Target, a non-specific serine/threonine protein kinase from Handroanthus impetiginosus (possibly a single domain): MAPEYGSEGLVSTKCDIYSFGIMLMETFTRKRPTDDLFTAELSLRGGIYDTYPHSLSHVLDATLLNPDKDSFDKNVECISLIMKLALNCSSDLPGERTNMKDAWAALQKIRNQFFPHL

Starting design, a 70-residue minibinder: SKKVKKLKKEIKKLVKKAKKKAKKNGDPVLVYLAALFEIFTSGKPSDAFTDEELVEIYQMIAAELKAILA

Backbone model:
Amino acid sequence: MAPEYGSEGLVSTKCDIYSFGIMLMETFTRKRPTDDLFTAELSLRGGIYDTYPHSLSHVLDATLLNPDKDSFDKNVECISLIMKLALNCSSDLPGERTNMKDAWAALQKIRNQFFPHL
Amino acid sequence: SKKVKKLKKEIKKLVKKAKKKAKKNGDPVLVYLAALFEIFTSGKPSDAFTDEELVEIYQMIAAELKAILA
């Protein structure tokens, strides 16, 4: 849930984009923000933020990464761009978040770059 | 709208089939794409678009999922 939900009277599509970003993170790590792994010093978003981009493969869902060398680097690169978008969607400051239309456009760009024949 | 609701239902069915095919073929990237489209059609992201925009987006998603299944 977006941090600003505790603020009285705040209603924003920016809260919806925050949830979208977190769902992207859950999907590609298979971890929830509430998992016992996460503490005051380690959050789902924080783990992705700290490993992006060089060590990101360490936090991604291993069952979704093909160990085949040719596809592994492509898959990690694709998911890295998706995780960058997820980080931009889930900033603690609502004004820094992308909007949903721009997020959709970014996803289409990523899809076109890596899967042009679909 | 009725058309948007019908397309969302169709996409949910296609996503389920795409996930099965991807798992059977050992193609985890295809599972990612199906899951991504499922998340986008959840309901919260769709609130940012007009019905006309949603029809276009959902028709594109359905077409892509059908291509994956072909």

The site is largely helical and hydrophobic. The binder's helix 2 lies against target F20, T27, F28, L64, W104 and F115, the following loop covers target M100, and helix 3 rests on target W104. Binder E53 and E64 form salt bridges with target K101 and R111, respectively. All structures and outcomes here are computed, not measured.

The first design carries I39L in helix 2, where the isoleucine contacts target F20 and T27. With I39L, the binder is predicted to hold the target about as firmly as before. The pose shifts, and the leucine meets target F20 and M100. The two side chains are alike in size and hydrophobicity, which may make this an even exchange. The starting design remains the running best.

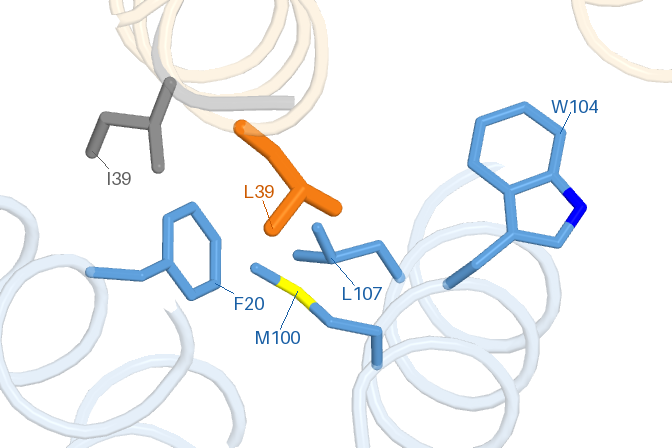
I39L near target F20, M100, W104 and L107, with the old binder laid onto the new pose, the old side chain gray, the new one orange and target residues blue. Dashes in these pictures mark polar contacts in a single prediction; the text counts only contacts that most of the models share.

The next design carries A48Y, at a loop alanine that rests on target M100. Adding this substitution is expected to weaken binding. The variant has no reliably placed complex, so its contacts cannot be read; possibly the ring is too bulky for a spot that suits a methyl group. A48 stays.

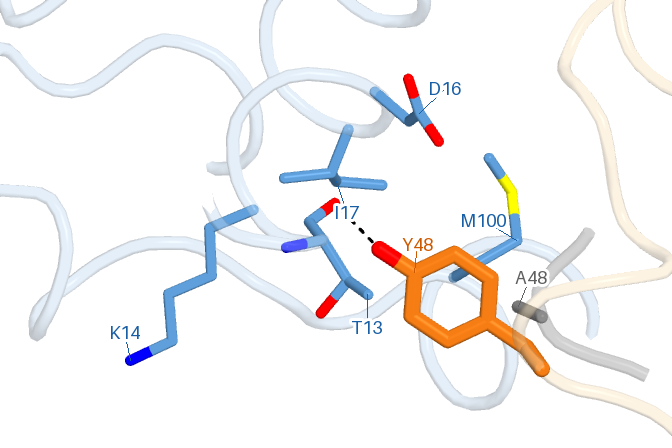
A48Y with target T13, K14, D16, I17 and M100.

A35L and K44V come together. Binder A35, in helix 2, only grazes target T27, and K44, in the loop, hardly reaches target D16. The variant behaves in the model as a greatly improved binder. L35 lies against target T27 and F28, and V44 against target M100. The pose shifts: binder L30, Y32 and L33 pick up target F115, N75 and R111, respectively, while binder P45 leaves target F20. Added hydrophobic burial is a plausible cause, though neither substitution can be credited alone. Both enter the running best.

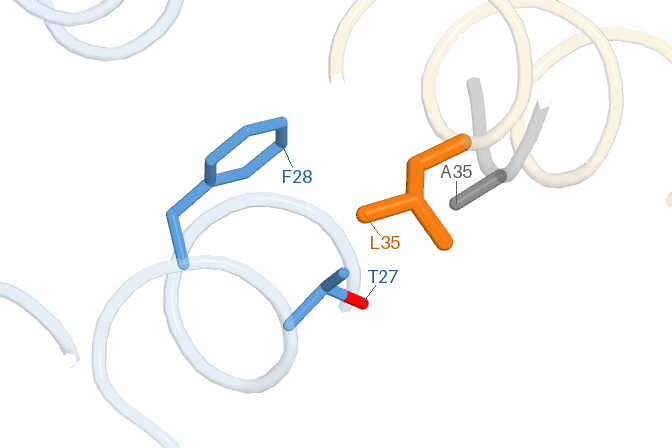
A35L beside target T27 and F28.

E53Y replaces the helix 3 glutamate that pairs with target K101. Predicted affinity is far lower than for the running best. No dependable pose emerges, but a neutral tyrosine cannot form the salt bridge, which suggests that the charge pair matters. E53 is retained.

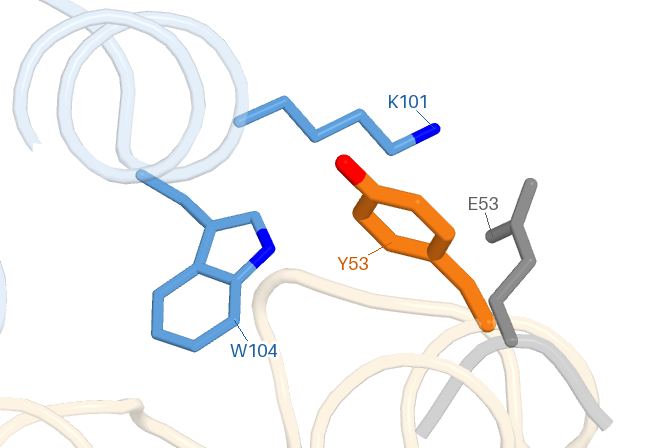
E53Y with target K101 and W104.

A48K and E64F change the loop alanine on target M100 and the helix 3 glutamate that lies along target R111 and pairs with its charge. Compared with the running best, they produce much looser computed binding. The binder's placement is uncertain. Crowding at the loop or loss of the salt bridge could each contribute, and this design cannot separate them. Neither is kept.

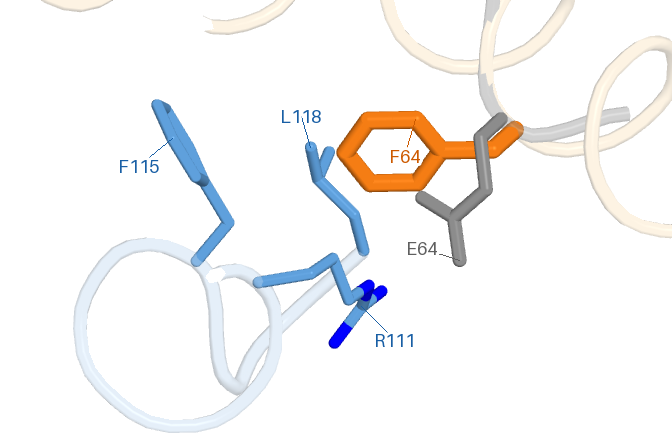
E64F near target R111, F115 and L118, with the variant laid onto the earlier design's pose.

F49V alters a loop phenylalanine that contacts target M100 and K101. With valine here, the binder is predicted to hold the target far less firmly. The complex is too uncertain to assign new contacts. A short, branched side chain probably cannot cover the methionine and the lysine's aliphatic stem as the ring does. F49 stays.

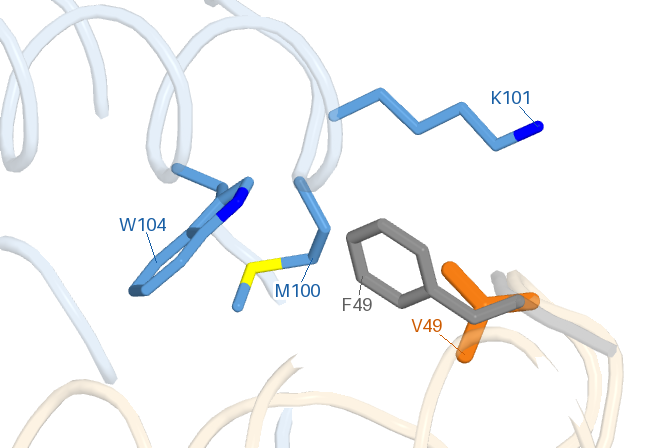
F49V near target M100, K101 and W104, with the variant laid onto the earlier design's pose.

The next design combines Y32F and I68T. In the running best, Y32 of helix 2 sits among target F28, L64, N75, C78 and I79 and hydrogen-bonds to the backbone of target L64, while I68 of helix 3 just brushes target L118. Adding the pair is expected to make binding much weaker. No trustworthy pose results. Phenylalanine lacks the hydroxyl, so a lost hydrogen bond is a reasonable suspect, but threonine is a poorer helix former and may also contribute. Both are dropped.

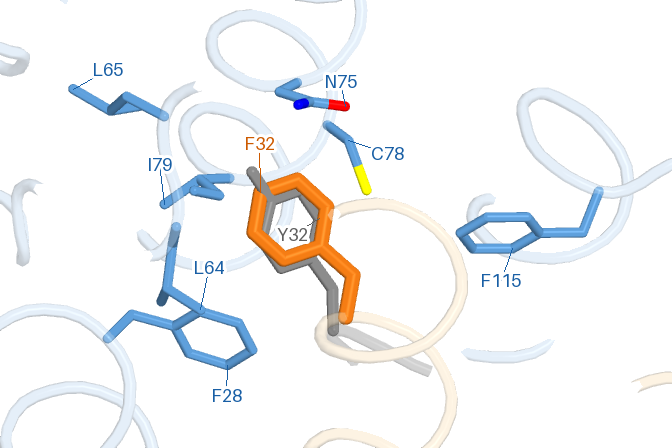
Y32F among target F28, L64, L65, N75, C78, I79 and F115.

F40L changes a helix 2 ring surrounded by target F20, M100, W104 and L107. The variant is modelled as a severely compromised binder, with no well-defined placement on the target. Leucine is still hydrophobic, so the likely inference is that this pocket needs the size or flat face of the ring. F40 is retained.

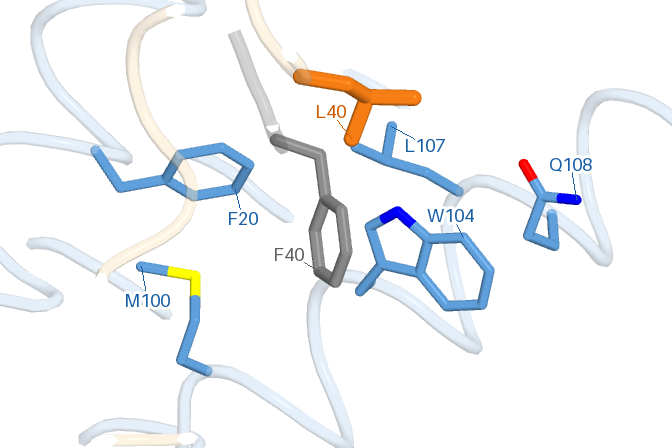
F40L with target F20, M100, W104, L107 and Q108.

F37K and E64G replace the helix 2 phenylalanine on target L107 and the glutamate paired with target R111. Computed affinity falls far below that of the running best, and the pose is unresolved. Lysine brings charge to a hydrophobic contact, while glycine removes a salt bridge and tends to loosen helices. Either could account for the loss, and neither goes forward.

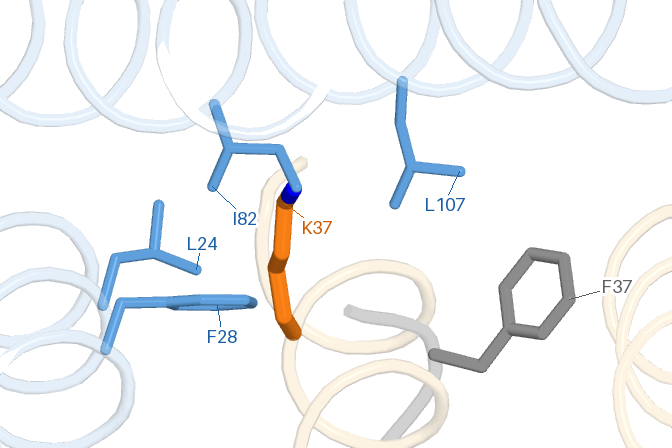
F37K near target L24, F28, I82 and L107, with the variant laid onto the earlier design's pose.

Y32I removes the tyrosine that spans the target pocket around F28, N75 and I79 and bonds to the target's L64 backbone. Against the running best, it produces looser predicted binding. The binder adopts a different pose, in which I32 touches only target F28. Isoleucine has neither the reach nor the hydroxyl of tyrosine, and both may be needed. Y32 stays.

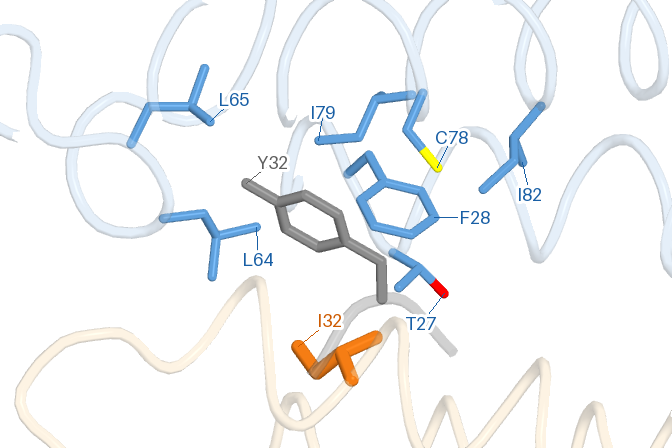
Y32I with target T27, F28, L64, L65, C78, I79 and I82.

V44M lengthens the loop residue that rests on target M100. With methionine, the modelled binder holds the target less firmly. M44 still touches target M100, so the contacts do not explain the loss. V44 is kept.

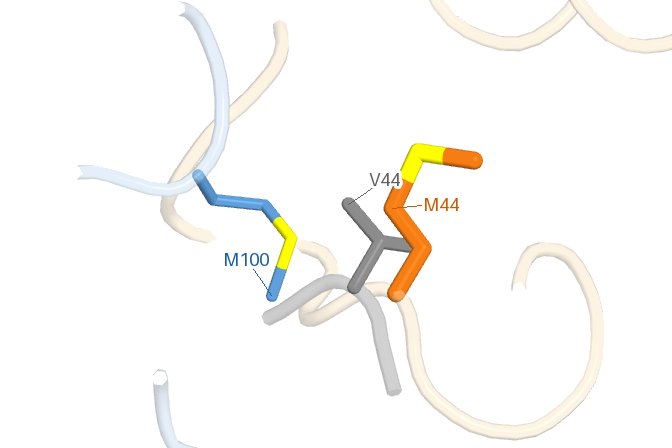
V44M beside target M100.

F37L and E64Q change the ring on target L107 and the acid paired with target R111. Adding both is predicted to make binding much weaker. L37 has no consistent contact with the target. Q64 still lies along target R111 and hydrogen-bonds to target Q108, but the salt bridge is gone. Either lost interaction might be responsible, and the running best is unchanged.

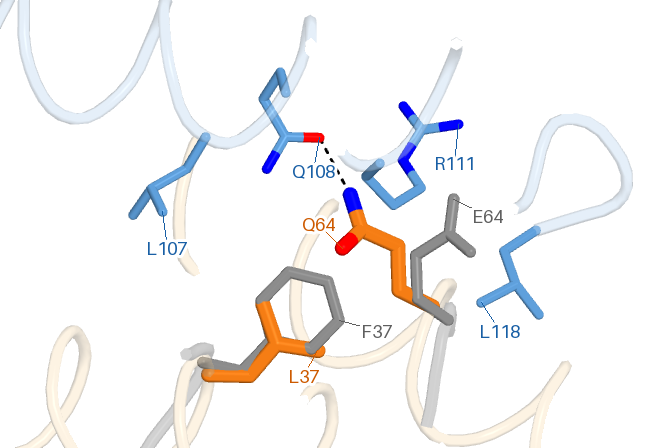
E64Q and F37L with target L107, Q108, R111 and L118.

F37L now appears alone, again replacing the ring on target L107. This variant behaves computationally as a badly compromised binder. L37 fails to engage the target steadily, and binder Y32, L33 and L35 lose target C78, R111 and F28, respectively. The ring may therefore help seat a whole stretch of helix 2. F37L suffices for a large loss, leaving the effect of E64Q in the previous design unknown. F37 stays.

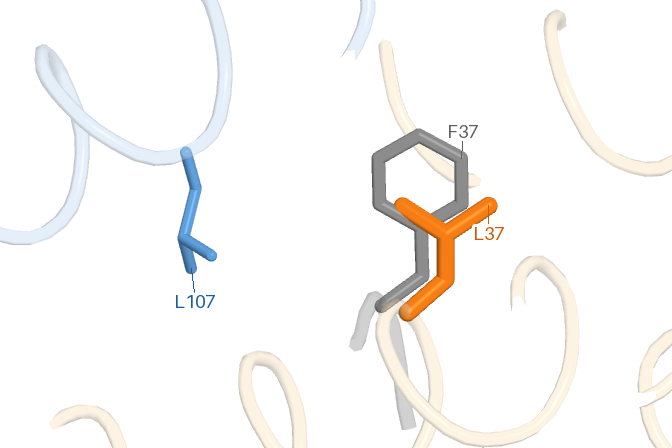
F37L beside target L107.

G43A adds a methyl group at the end of helix 2, where glycine makes only glancing contact with target C15 and M100. Predicted affinity is higher than for the running best. A43 meets target F20, binder P45 gains contact with target D16, and binder D47 hydrogen-bonds to target S12. The methyl probably fills a small gap and may steady the helix ahead of the loop. G43A joins the running best.

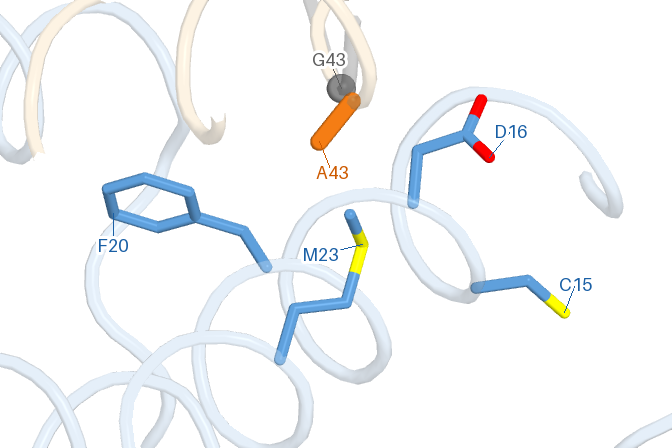
G43A with target C15, D16, F20 and M23.

I39L returns in this new background, where the isoleucine contacts target F20, M23, L24 and T27. Compared with the running best, it produces roughly equivalent modelled binding. Leucine touches the same residues, suggesting again that this patch accepts either aliphatic shape. I39 is retained.

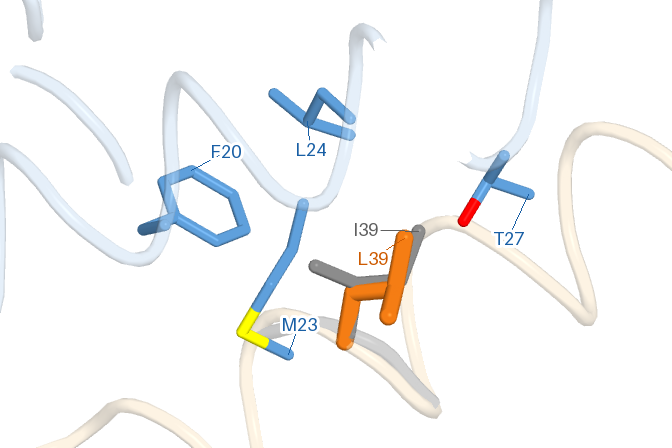
I39L with target F20, M23, L24 and T27.

Y32I also recurs, with the tyrosine still in its pocket and bonded to the backbone of target L64. With isoleucine, the binder is expected to hold the target far less firmly. Once more the pose changes and I32 reaches only target F28, supporting the idea that tyrosine anchors this part of helix 2. Y32 stays.

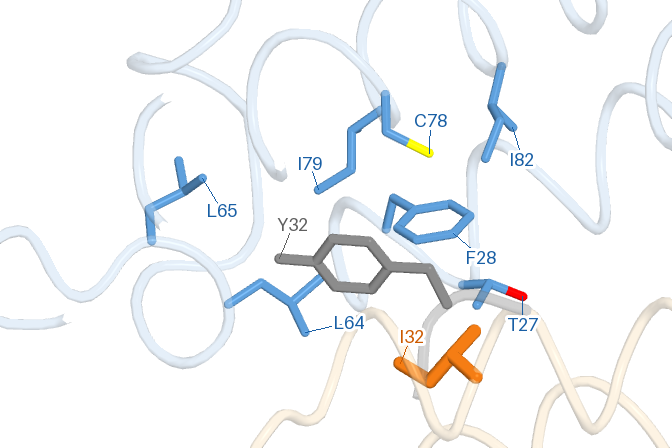
Y32I among target T27, F28, L64, L65, C78, I79 and I82.

E64D shortens the helix 3 acid that lies along target R111 and forms a salt bridge with it. Adding E64D is predicted to tighten binding. D64 keeps the salt bridge and now rests against target L118, while binder D47 loses its hydrogen bond to target S12. The shorter acid may fit this spot better while preserving the charge pair, though the contacts offer only a partial explanation. E64D is carried forward.

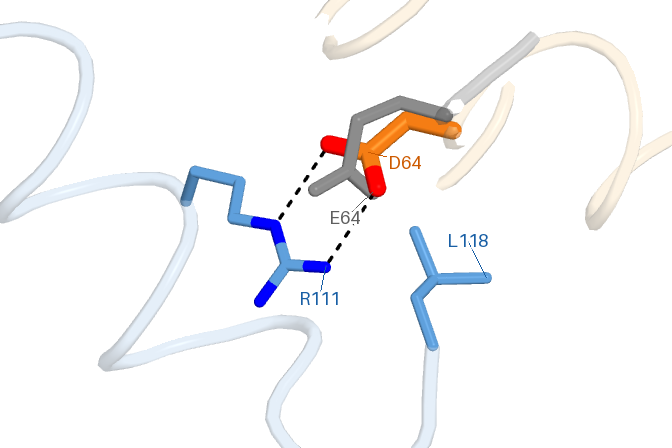
E64D with target R111 and L118.

F37Y adds a hydroxyl to the helix 2 ring on target L107. The variant is modelled as about equivalent to the running best. Y37 keeps target L107 and also reaches target W104. Set beside the leucine and lysine designs, this suggests that the aromatic ring is what counts and that the hydroxyl is merely tolerated. F37 remains.

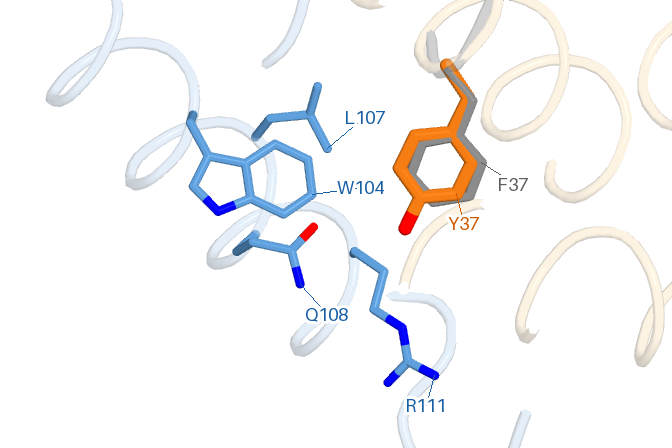
F37Y with target W104, L107, Q108 and R111.

M60T changes a helix 3 methionine that lies on target W104. Computed affinity is similar to that of the running best. T60 still touches target W104, and binder V29 gains contact with target N75. The long side chain seems dispensable, perhaps because binder F40, I57 and I61 also cover the tryptophan. M60 is retained.

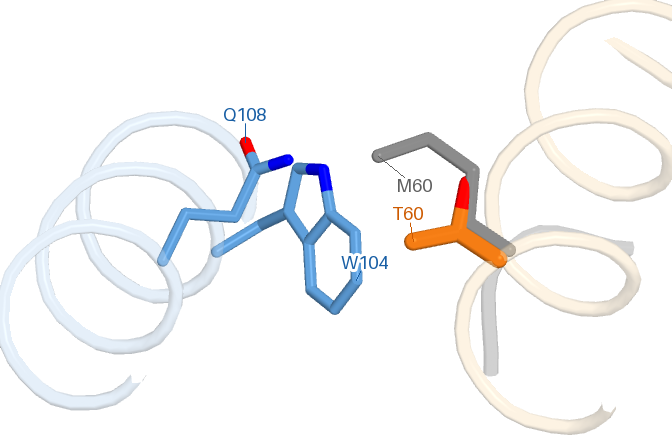
M60T with target W104 and Q108.

The overall best design carries A35L, G43A, K44V and E64D. It is predicted to bind far better than the starting design, and its interface is modelled with confidence.

Final sequence: SKKVKKLKKEIKKLVKKAKKKAKKNGDPVLVYLALLFEIFTSAVPSDAFTDEELVEIYQMIAADLKAILA

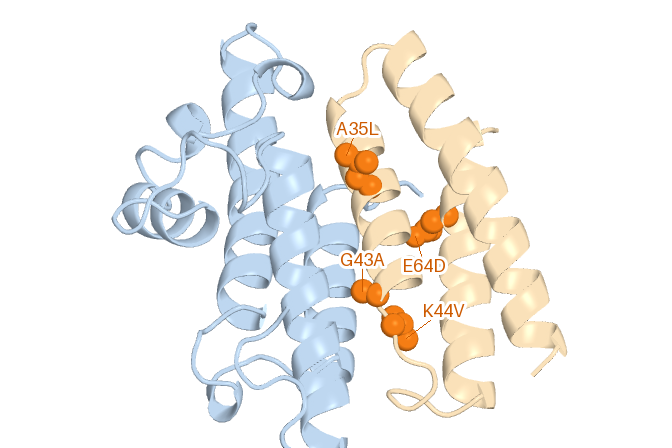
The whole final complex, with the target pale blue, the binder pale orange and the side chains that differ from the start as orange spheres.

For this target, the predictions favor a hydrophobic helix 2 anchored by aromatic residues. Binder position 32 calls for tyrosine, filling the pocket beside target F28 and bonding to the target's L64 backbone. Position 40 favors phenylalanine among target F20, M100, W104 and L107, and position 37 takes phenylalanine or tyrosine against target L107. Around these, isoleucine or leucine serves at 39, and alanine is preferred to glycine at 43. Leucine at 35 and valine at 44 are favored as a pair, although V44 is not among the final design's main contacts.

In the binder's loop, the predictions favor a small residue at 48 and a ring at 49, both over target M100. Helix 3 does best with acids facing the target's positive charges: glutamate at 53 for K101 and aspartate at 64 for R111. Between them, binder I57 and I61 cover target W104, and position 60 accepts methionine or threonine. The changes to avoid, on these predictions, are trading the aromatic anchors for smaller aliphatic residues, putting bulk at 48 or methionine at 44, and giving up the charge at 53. Removing the acid at 64 also looks risky, though that change appears only alongside other substitutions.